A binder at this site had to cover a largely helical surface where small and nonpolar side chains lay beside charged ones, with loops at the edges. The chemical problem was to bury the nonpolar parts without leaving charges or backbone groups short of partners. The target was a response regulator transcription factor from Actinomycetes, possibly a single domain of it, and the binder was an antibody Fv.

Target sequence: MGAGRRVIDPELAMSAWEIGDNPLTRREVEVLGLVAAGAETGQIATATNLSVGTVRNYLTTIVNKLGARNRIDALRTARENGWL

Starting heavy and light chains: VH: QVQLVQSGGEVKKPGASVKVSCKASGYTFTSHAISWVRQAPGQGLEWMGWINPRNGNTNYEQKFQGRVTMTTDTSTGTAYMELRSLTSDDTAVYYCARGGQVGRYILFGYGMDVWGQGTTVTVSS VL: DIQLTQSPDSLAVSLGERATINCKSSQSRDDSSRGRPIIAWYQQKPGQPPKLLIYWLVLRASGVPDRFSGSGSGTDFTLTISSLQAEDVAVYYCQQLYDDIITFGGGTKVDIK

Folding the sequences together gives this model.
Amino acid sequence: MGAGRRVIDPELAMSAWEIGDNPLTRREVEVLGLVAAGAETGQIATATNLSVGTVRNYLTTIVNKLGARNRIDALRTARENGWL
Amino acid sequence: QVQLVQSGGEVKKPGASVKVSCKASGYTFTSHAISWVRQAPGQGLEWMGWINPRNGNTNYEQKFQGRVTMTTDTSTGTAYMELRSLTSDDTAVYYCARGGQVGRYILFGYGMDVWGQGTTVTVSS
Amino acid sequence: DIQLTQSPDSLAVSLGERATINCKSSQSRDDSSRGRPIIAWYQQKPGQPPKLLIYWLVLRASGVPDRFSGSGSGTDFTLTISSLQAEDVAVYYCQQLYDDIITFGGGTKVDIK
Repeated sequence: MGAGRRVIDPELAMSAWEIGDNPLTRREVEVLGLVAAGAETGQIATATNLSVGTVRNYLTTIVNKLGARNRIDALRTARENGWL
Repeated sequence: QVQLVQSGGEVKKPGASVKVSCKASGYTFTSHAISWVRQAPGQGLEWMGWINPRNGNTNYEQKFQGRVTMTTDTSTGTAYMELRSLTSDDTAVYYCARGGQVGRYILFGYGMDVWGQGTTVTVSS
Repeated sequence: DIQLTQSPDSLAVSLGERATINCKSSQSRDDSSRGRPIIAWYQQKPGQPPKLLIYWLVLRASGVPDRFSGSGSGTDFTLTISSLQAEDVAVYYCQQLYDDIITFGGGTKVDIK
């Protein structure tokens, strides 16, 4: 499976099923991956070609989806579950 | 500590095949994709393809479709690249490189952070 | 057809001065429906494998000095060495990931003037 695809690939969906449900979308995984690399919000915005406001929305969504207290807690949760 | 160690250089005749190995150590082998990149003498870098060791899926650059096979042996942590029907244009240094963090999606944004030492393949008659 | 054009082919810069290397993608980073170019930069010295400098457009790899930075938007990307040092003499490559394809630029040889 190649990185960067937007279309749901049946094989990708089967792979996700085999390793358990991952609540994060591809874009959310990219944003969280940049958090894991130590990127600040402005760097994330530049790296993803998004506005700072959009990045903040992604981070809020990620934190809420994972039931986390903050982005560091979200990162830990995703790593522990193999979502990242 | 993270290392990719490649098999030794090879001299081949046109029409033969070559299979280069890349032994990974220092990390969980299935956590990252492996790319193969070659460099002809005096030339730039040319991406050949990648393999996802978790499921065996590959993505080959169109130029190499039909001539290249990439495989892995997860029990030994080793990736392989076989290139068939060699010509003198295939004379190059062949690198394996770790890149693309494997999860639900492969994240190539991290780049190729660890490279093997390279394997020189010389194709001459 | 995804192309990554790197310029200049070679560059001579005085010690301590700024070096600028450009990379141009045939695909726009703004096309969210087809994915986005993800840019990395590599340094290669003779007889050595490439070394990752910059990934995800703007992030420095571990151990890479602060004088290296990446920038860009749309189709145009730049590696900047703010104060060239003797050990920076090398060939530099940009790399793009777009639509599951990895493409390298042609390389830029950097020398001291």

All structures and binding effects described here were inferred by computation, not observed in experiments. Numbering runs sequentially along each chain rather than by an antibody scheme, and binder residues are marked heavy or light. Each design was made from the parent sequence, meaning the best one up to that point.

Replacing heavy Tyr110 with Gln, in CDR-H3, was predicted to diminish binding. The tyrosine had rested against target Gly33 and hydrogen-bonded to its backbone, whereas the glutamine variant could not be placed reliably. Glycine leaves a helix backbone exposed, and a flat ring probably covered that spot better than a flexible amide could.

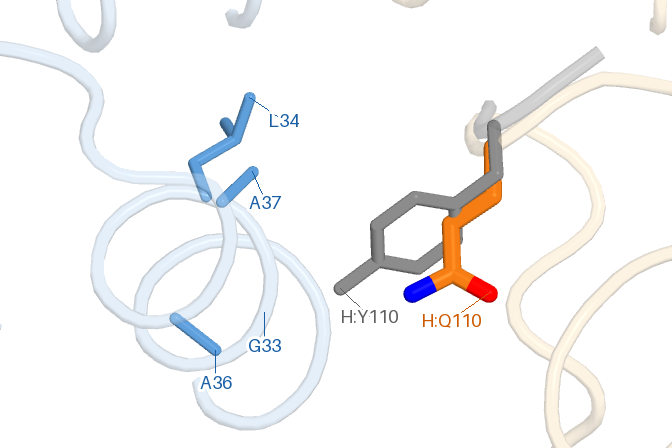
Heavy Tyr110 (gray) to Gln (orange), with target Gly33, Leu34, Ala36 and Ala37 in blue. Only one of the repeated predictions is pictured each time, with dashes for its possible hydrogen bonds; only those that persist from model to model count as bonds in the text.

Light Leu59 to Gly, in CDR-L2, diminished predicted binding. Leucine had lain against target Ala39 and Gln43, and without it no dependable pose emerged. Glycine removes the nonpolar side chain and loosens the backbone, and either effect could have contributed.

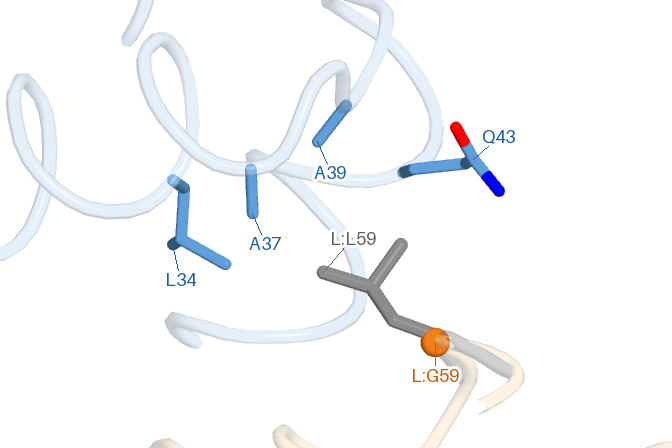
Light Leu59 to Gly, overlaid on the earlier pose, with target Leu34, Ala37, Ala39 and Gln43.

With light Ser33 to Gly, in CDR-L1, predicted binding was essentially unchanged. Neither residue held a lasting contact with the target, although the pose moved. The replacement was not carried forward.

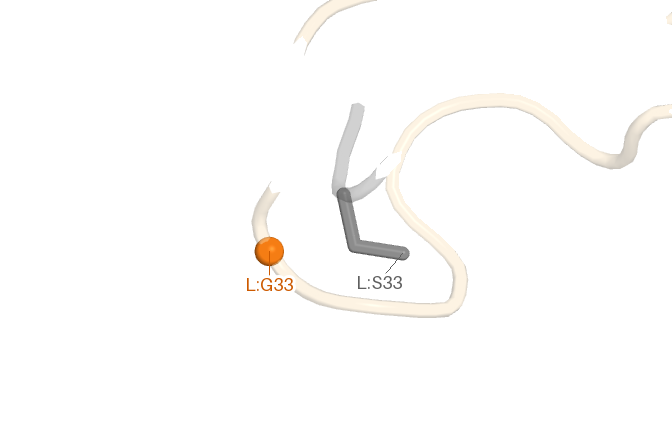
Light Ser33 to Gly, with no target residue near enough to draw.

Heavy Arg54 to Lys, in CDR-H2, made little difference to modelled binding. The pose shifted here too, but the exchange preserved the positive charge at a position where neither side chain steadily engaged the target. The parent sequence kept its arginine.

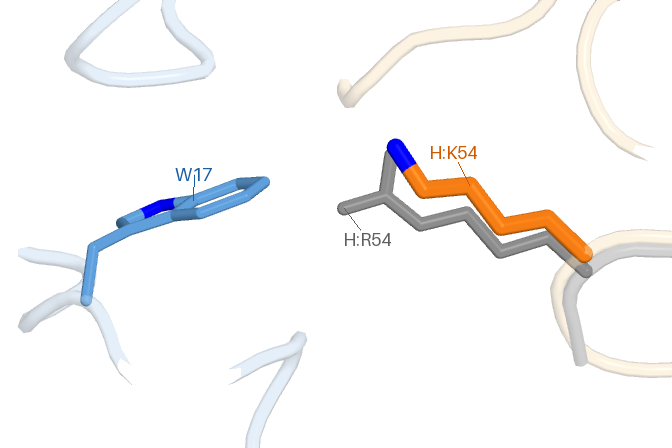
Heavy Arg54 to Lys near target Trp17, with the old binder overlaid on the new pose.

The design carrying heavy Tyr105 to Met, in CDR-H3, was predicted to bind about as well as the parent sequence. Tyrosine had touched target Thr25, Arg26 and Val29; methionine, in an altered pose, retained Arg26 and Val29. A flexible nonpolar chain apparently could stand in for the ring, but it brought no advantage and was not adopted.

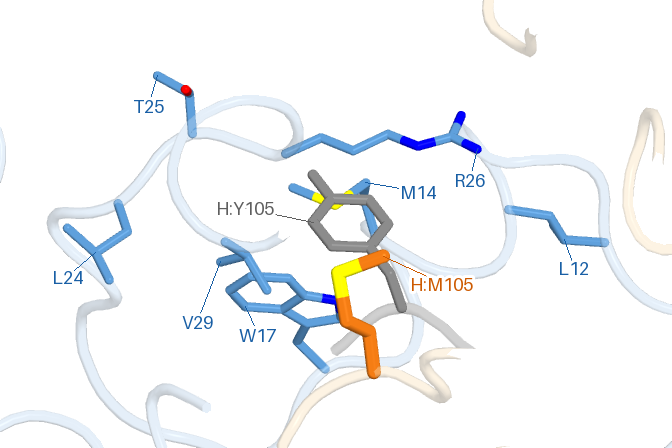
Heavy Tyr105 to Met, with target residues including Leu24, Thr25, Arg26 and Val29.

Light Arg36 to Tyr, in CDR-L1, was predicted to boost binding. Arginine had leaned on target Thr48 and hydrogen-bonded to its backbone, but had also held a positive charge close to target Arg27. Tyrosine instead hydrogen-bonded to target Arg27 and Glu30 and lay against Arg27, Thr48 and Asn49. The likely benefit was the exchange of charge repulsion for a neutral ring whose hydroxyl can both donate and accept hydrogen bonds.

The pose also adjusted. The backbone of heavy Ile106 gained a hydrogen bond to target Arg26, heavy Tyr110 gained one to the backbone of target Leu34, and light Val58 lost contact with target Gln43. This design became the parent sequence.

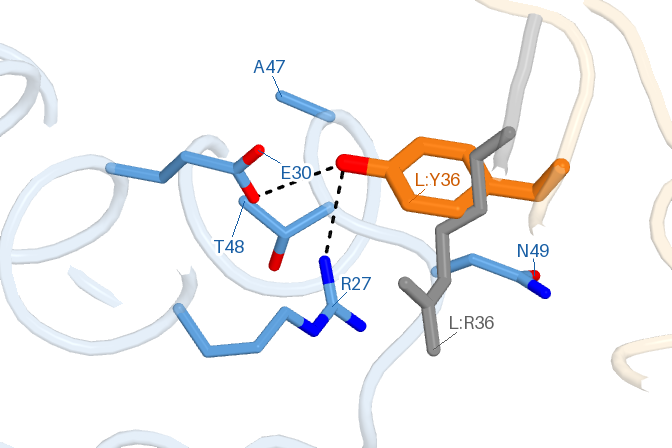
Light Arg36 to Tyr, with target Arg27, Glu30, Ala47, Thr48 and Asn49.

In the framework, light Tyr55 to Gln diminished computed binding. The tyrosine only grazed target Ala37 in the new parent sequence, and glutamine made no persistent contact. So faint a contact hardly explained the loss; the ring may also have supported neighbouring CDR-L2.

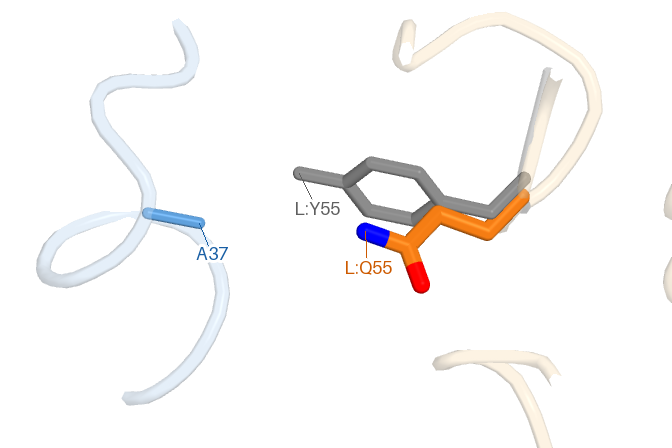
Light Tyr55 to Gln, with target Ala37.

Light Leu57 to Met, in CDR-L2, left predicted binding about level. Both side chains just brushed target Thr46, as seemed reasonable for nonpolar residues of similar size. Light Tyr36 gained a hydrogen bond to the backbone of target Thr48 without evident benefit, and the leucine stayed.

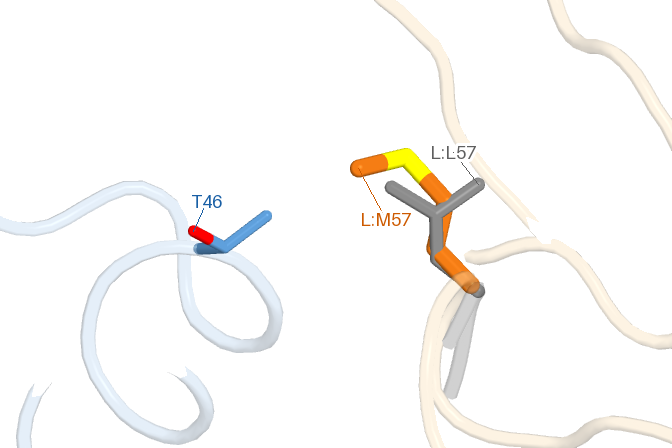
Light Leu57 to Met, with target Thr46.

Binding was predicted to diminish when light Val58, also in CDR-L2, was changed to Asn. Valine had sat against target Thr46, while the asparagine design had no trustworthy pose. An amide is costly to shield from water unless it finds hydrogen-bond partners, which may have made it a poor substitute for a compact hydrocarbon.

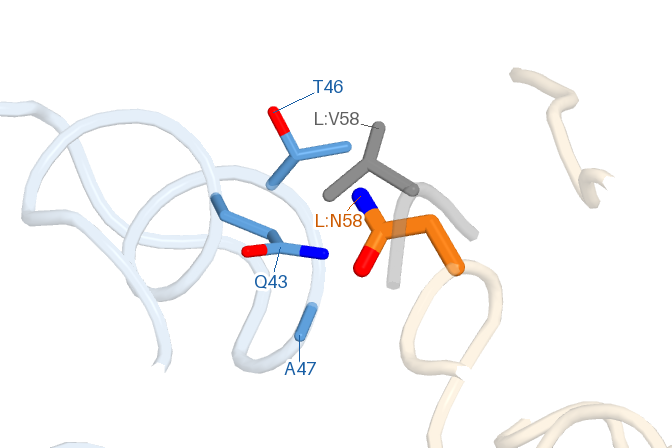
Light Val58 to Asn, with target Gln43, Thr46 and Ala47.

Light Leu59 to Gly, now made in the parent sequence containing light Tyr36, was predicted to diminish binding sharply. Leucine had still covered target Ala39 and Gln43, and its removal again left the complex without a reliable arrangement. The improved CDR-L1 contacts evidently could not compensate for this side chain.

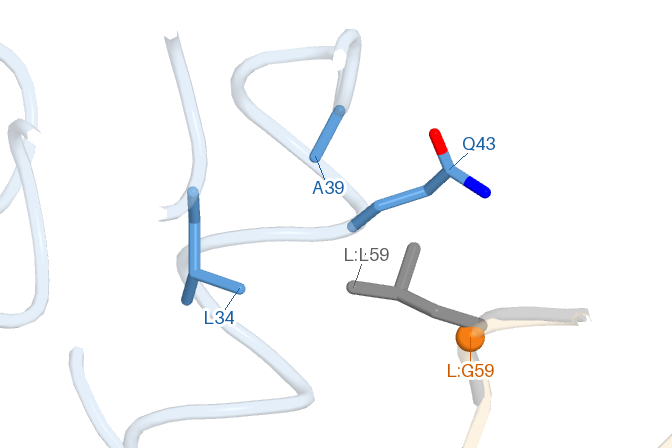
Light Leu59 to Gly, superimposed on the earlier pose, with target Leu34, Ala39 and Gln43.

Changing light Leu57 to Asn greatly diminished modelled binding. Although leucine had only skimmed target Thr46, the variant could not be positioned with confidence. Since methionine had been tolerated, nonpolar character seemed to matter more than exact shape, perhaps for organizing the loop as much as for touching the target.

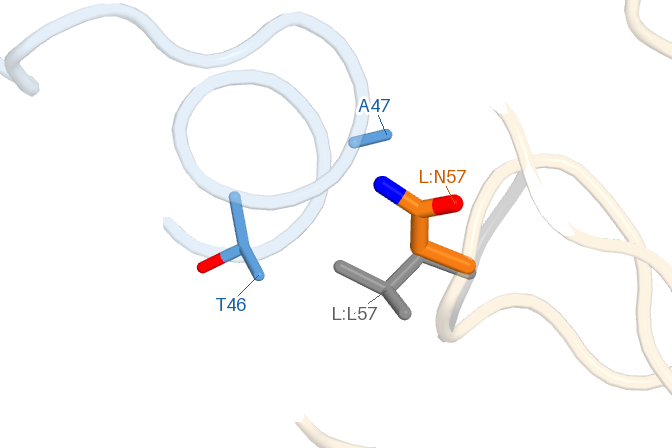
Light Leu57 to Asn, overlaid on the earlier pose, with target Thr46 and Ala47.

For light Val58 to Gln, the prediction was severely diminished binding. Valine's contact with target Thr46 gave way to an uncertain pose. Both amides tried here had now fared poorly, the longer one more so, suggesting a close fit that suited neither polarity nor extra reach.

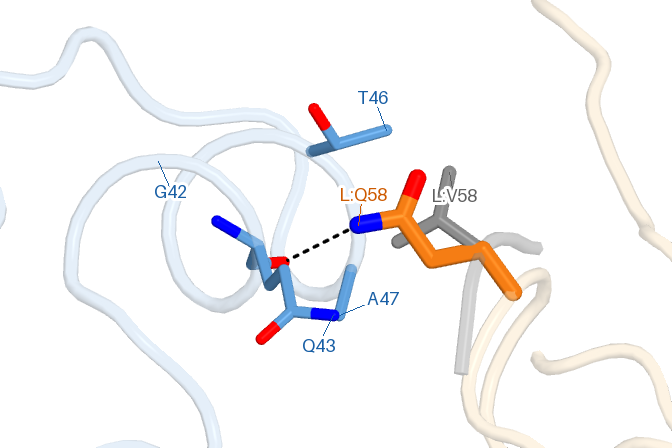
Light Val58 to Gln, with target Gly42, Gln43, Thr46 and Ala47.

Light Leu59 to Trp was expected to diminish binding by a wide margin. Where leucine had fitted against target Ala39 and Gln43, the indole yielded no credible pose. Taken with the glycine designs, this implied a size requirement: glycine probably left the space empty, and tryptophan probably overfilled it.

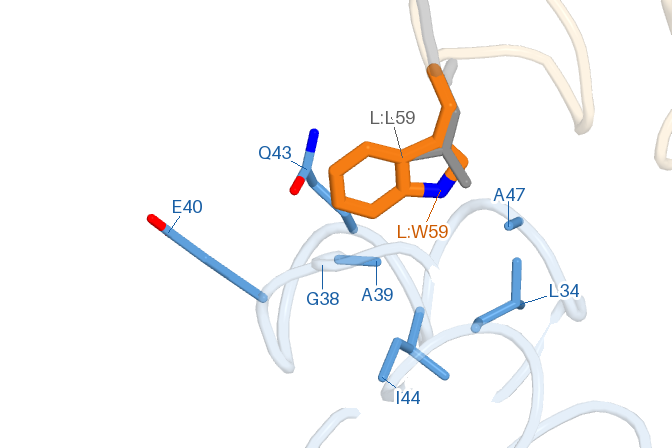
Light Leu59 to Trp, laid onto the earlier pose, with target residues including Leu34, Ala39, Gln43 and Ile44.

Replacement of light Tyr55 with Asp diminished predicted binding. The faint contact with target Ala37 disappeared and the pose moved. Light Val58 regained target Gln43, but heavy Arg104 no longer rested on target Asn22, and the hydrogen bonds from heavy Ile106 to target Arg26 and from heavy Tyr110 to target Leu34 were lost. A short, charged framework residue thus appeared to disturb contacts as far away as CDR-H3.

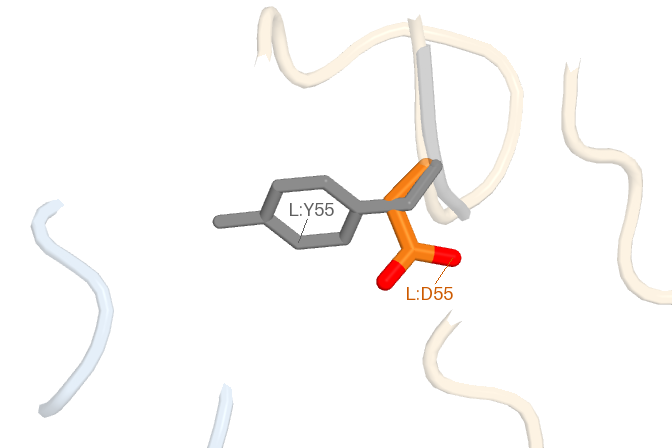
Light Tyr55 to Asp, with the old binder overlaid on the new pose and no target residue near enough to draw.

Light Tyr55 to Arg was also predicted to diminish binding. Arginine still grazed target Ala37. In the shifted pose, light Leu57 settled against target Thr46 and light Val58 against target Gln43, while heavy Tyr110 lost its bond to the backbone of target Leu34. With neutral, negative and positive replacements all disfavored, the missing ring was a likelier cause than any particular charge.

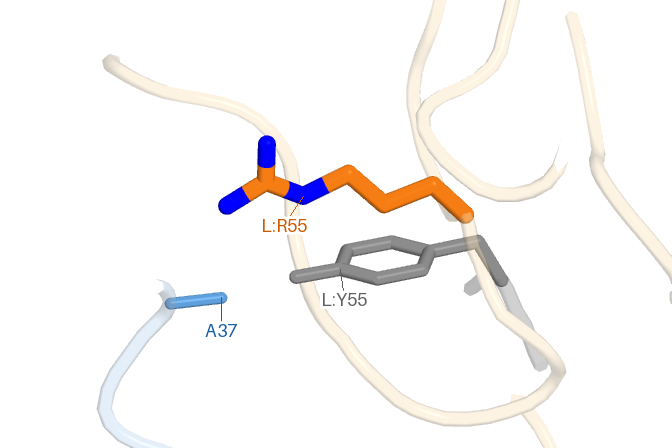
Light Tyr55 to Arg, with target Ala37.

In CDR-L3, light Leu97 to Ile boosted predicted binding. Neither isomer was in steady contact with the target. Elsewhere, heavy Leu107 gained contact with target Arg26, and heavy Tyr110 lost its hydrogen bond to the backbone of target Leu34. These changes did not clearly explain the gain, though moving the side-chain branch may have adjusted how the loops sat together. The replacement joined light Tyr36 in the parent sequence.

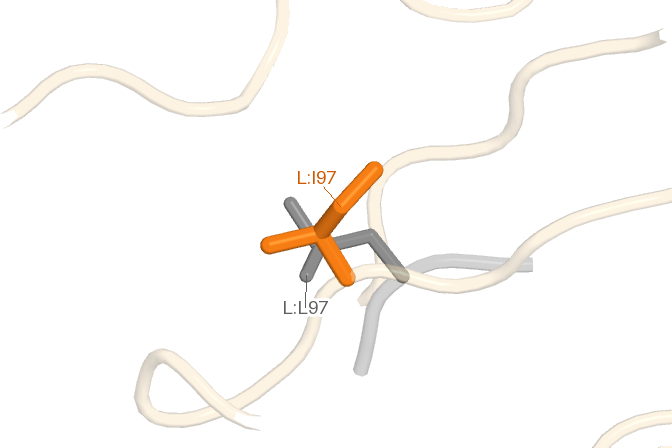
Light Leu97 to Ile, with no target residue close enough to show.

Light Trp56 to Thr, in CDR-L2, strongly diminished computed binding. The indole had spanned target Glu30, Leu34, Ala47 and Thr48, bridging separate helical stretches, and the threonine design found no convincing pose. Threonine was presumably much too small to cover that surface.

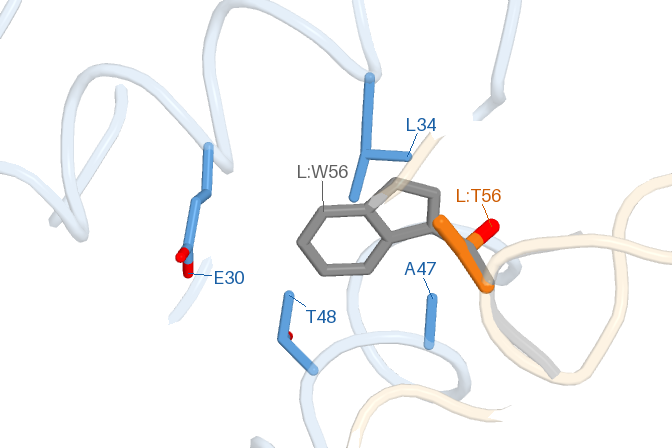
Light Trp56 to Thr, with target Glu30, Leu34, Ala47 and Thr48.

Heavy Arg104 to Val, in CDR-H3, was predicted to boost binding. Arginine had touched target Asn22 and hydrogen-bonded to its backbone. Valine gave up that bond but lay against target Asn22 and Trp83, and its own backbone hydrogen-bonded to the backbones of target Gly82 and Trp83. A short, beta-branched residue favors an extended conformation and may have let the main chains approach and pair. Heavy Leu107 lost contact with target Arg26 and light Trp56 with target Thr48, but the replacement was kept.

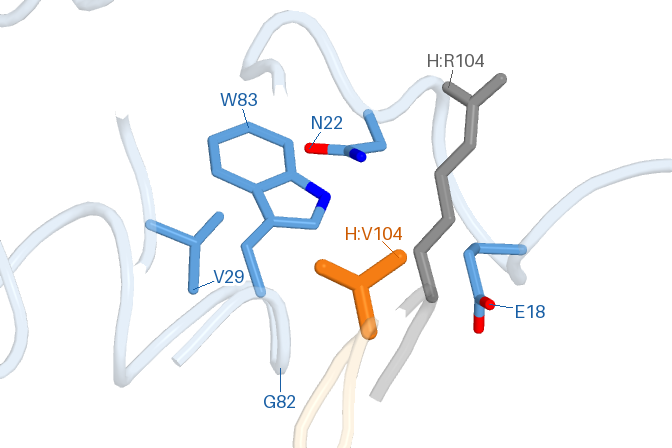
Heavy Arg104 to Val, with target Glu18, Asn22, Val29, Gly82 and Trp83.

The best design overall combined light Arg36 to Tyr, light Leu97 to Ile and heavy Arg104 to Val. It was predicted to bind far better than the starting antibody, with a confidently modelled interface.

Final sequence: VH: QVQLVQSGGEVKKPGASVKVSCKASGYTFTSHAISWVRQAPGQGLEWMGWINPRNGNTNYEQKFQGRVTMTTDTSTGTAYMELRSLTSDDTAVYYCARGGQVGVYILFGYGMDVWGQGTTVTVSS VL: DIQLTQSPDSLAVSLGERATINCKSSQSRDDSSRGYPIIAWYQQKPGQPPKLLIYWLVLRASGVPDRFSGSGSGTDFTLTISSLQAEDVAVYYCQQIYDDIITFGGGTKVDIK

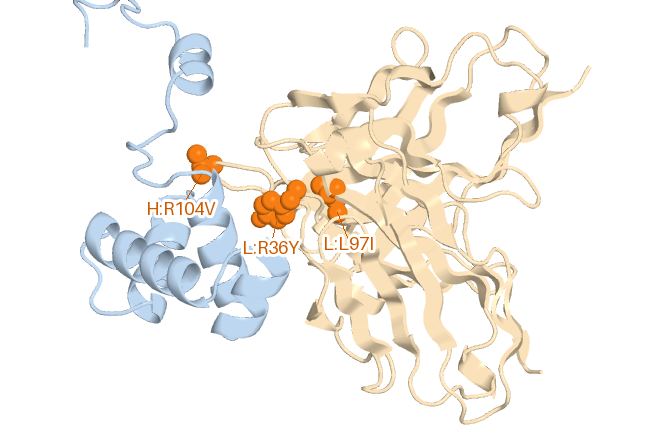
The whole final complex, with the target pale blue, the binder pale orange and side chains that differ from the start as orange spheres.

Against this target, the predictions favored a nonpolar CDR-L2 with closely matched side-chain sizes: a broad aromatic at light 56 over target Glu30, Leu34 and Ala47, a compact valine at light 58 against target Thr46 and Ala47, and a medium-sized leucine at light 59 against target Ala39 and Gln43. Beside target Arg27 and Glu30, they preferred a neutral, hydrogen-bonding tyrosine at light 36. Positions with little or no direct contact mattered too, with tyrosine favored at light 55, leucine or methionine at light 57, and isoleucine at light 97.

In CDR-H3, the predictions favored valine at heavy 104, with its backbone paired to target Gly82 and Trp83, and tyrosine at heavy 110 over target Gly33. Heavy 105 accepted tyrosine or methionine against target Arg26 and Val29. The final model also placed heavy Leu107 on target Val29 and Glu30, and held target Arg26 through the backbone of heavy Ile106 and a salt bridge with light Asp100, although those binder positions were never varied. The predictions argued against a positive charge facing target Arg27, amides in place of the nonpolar CDR-L2 residues, a much smaller or larger residue at light 59, and giving up the rings at light 55, light 56 or heavy 110 for polar side chains.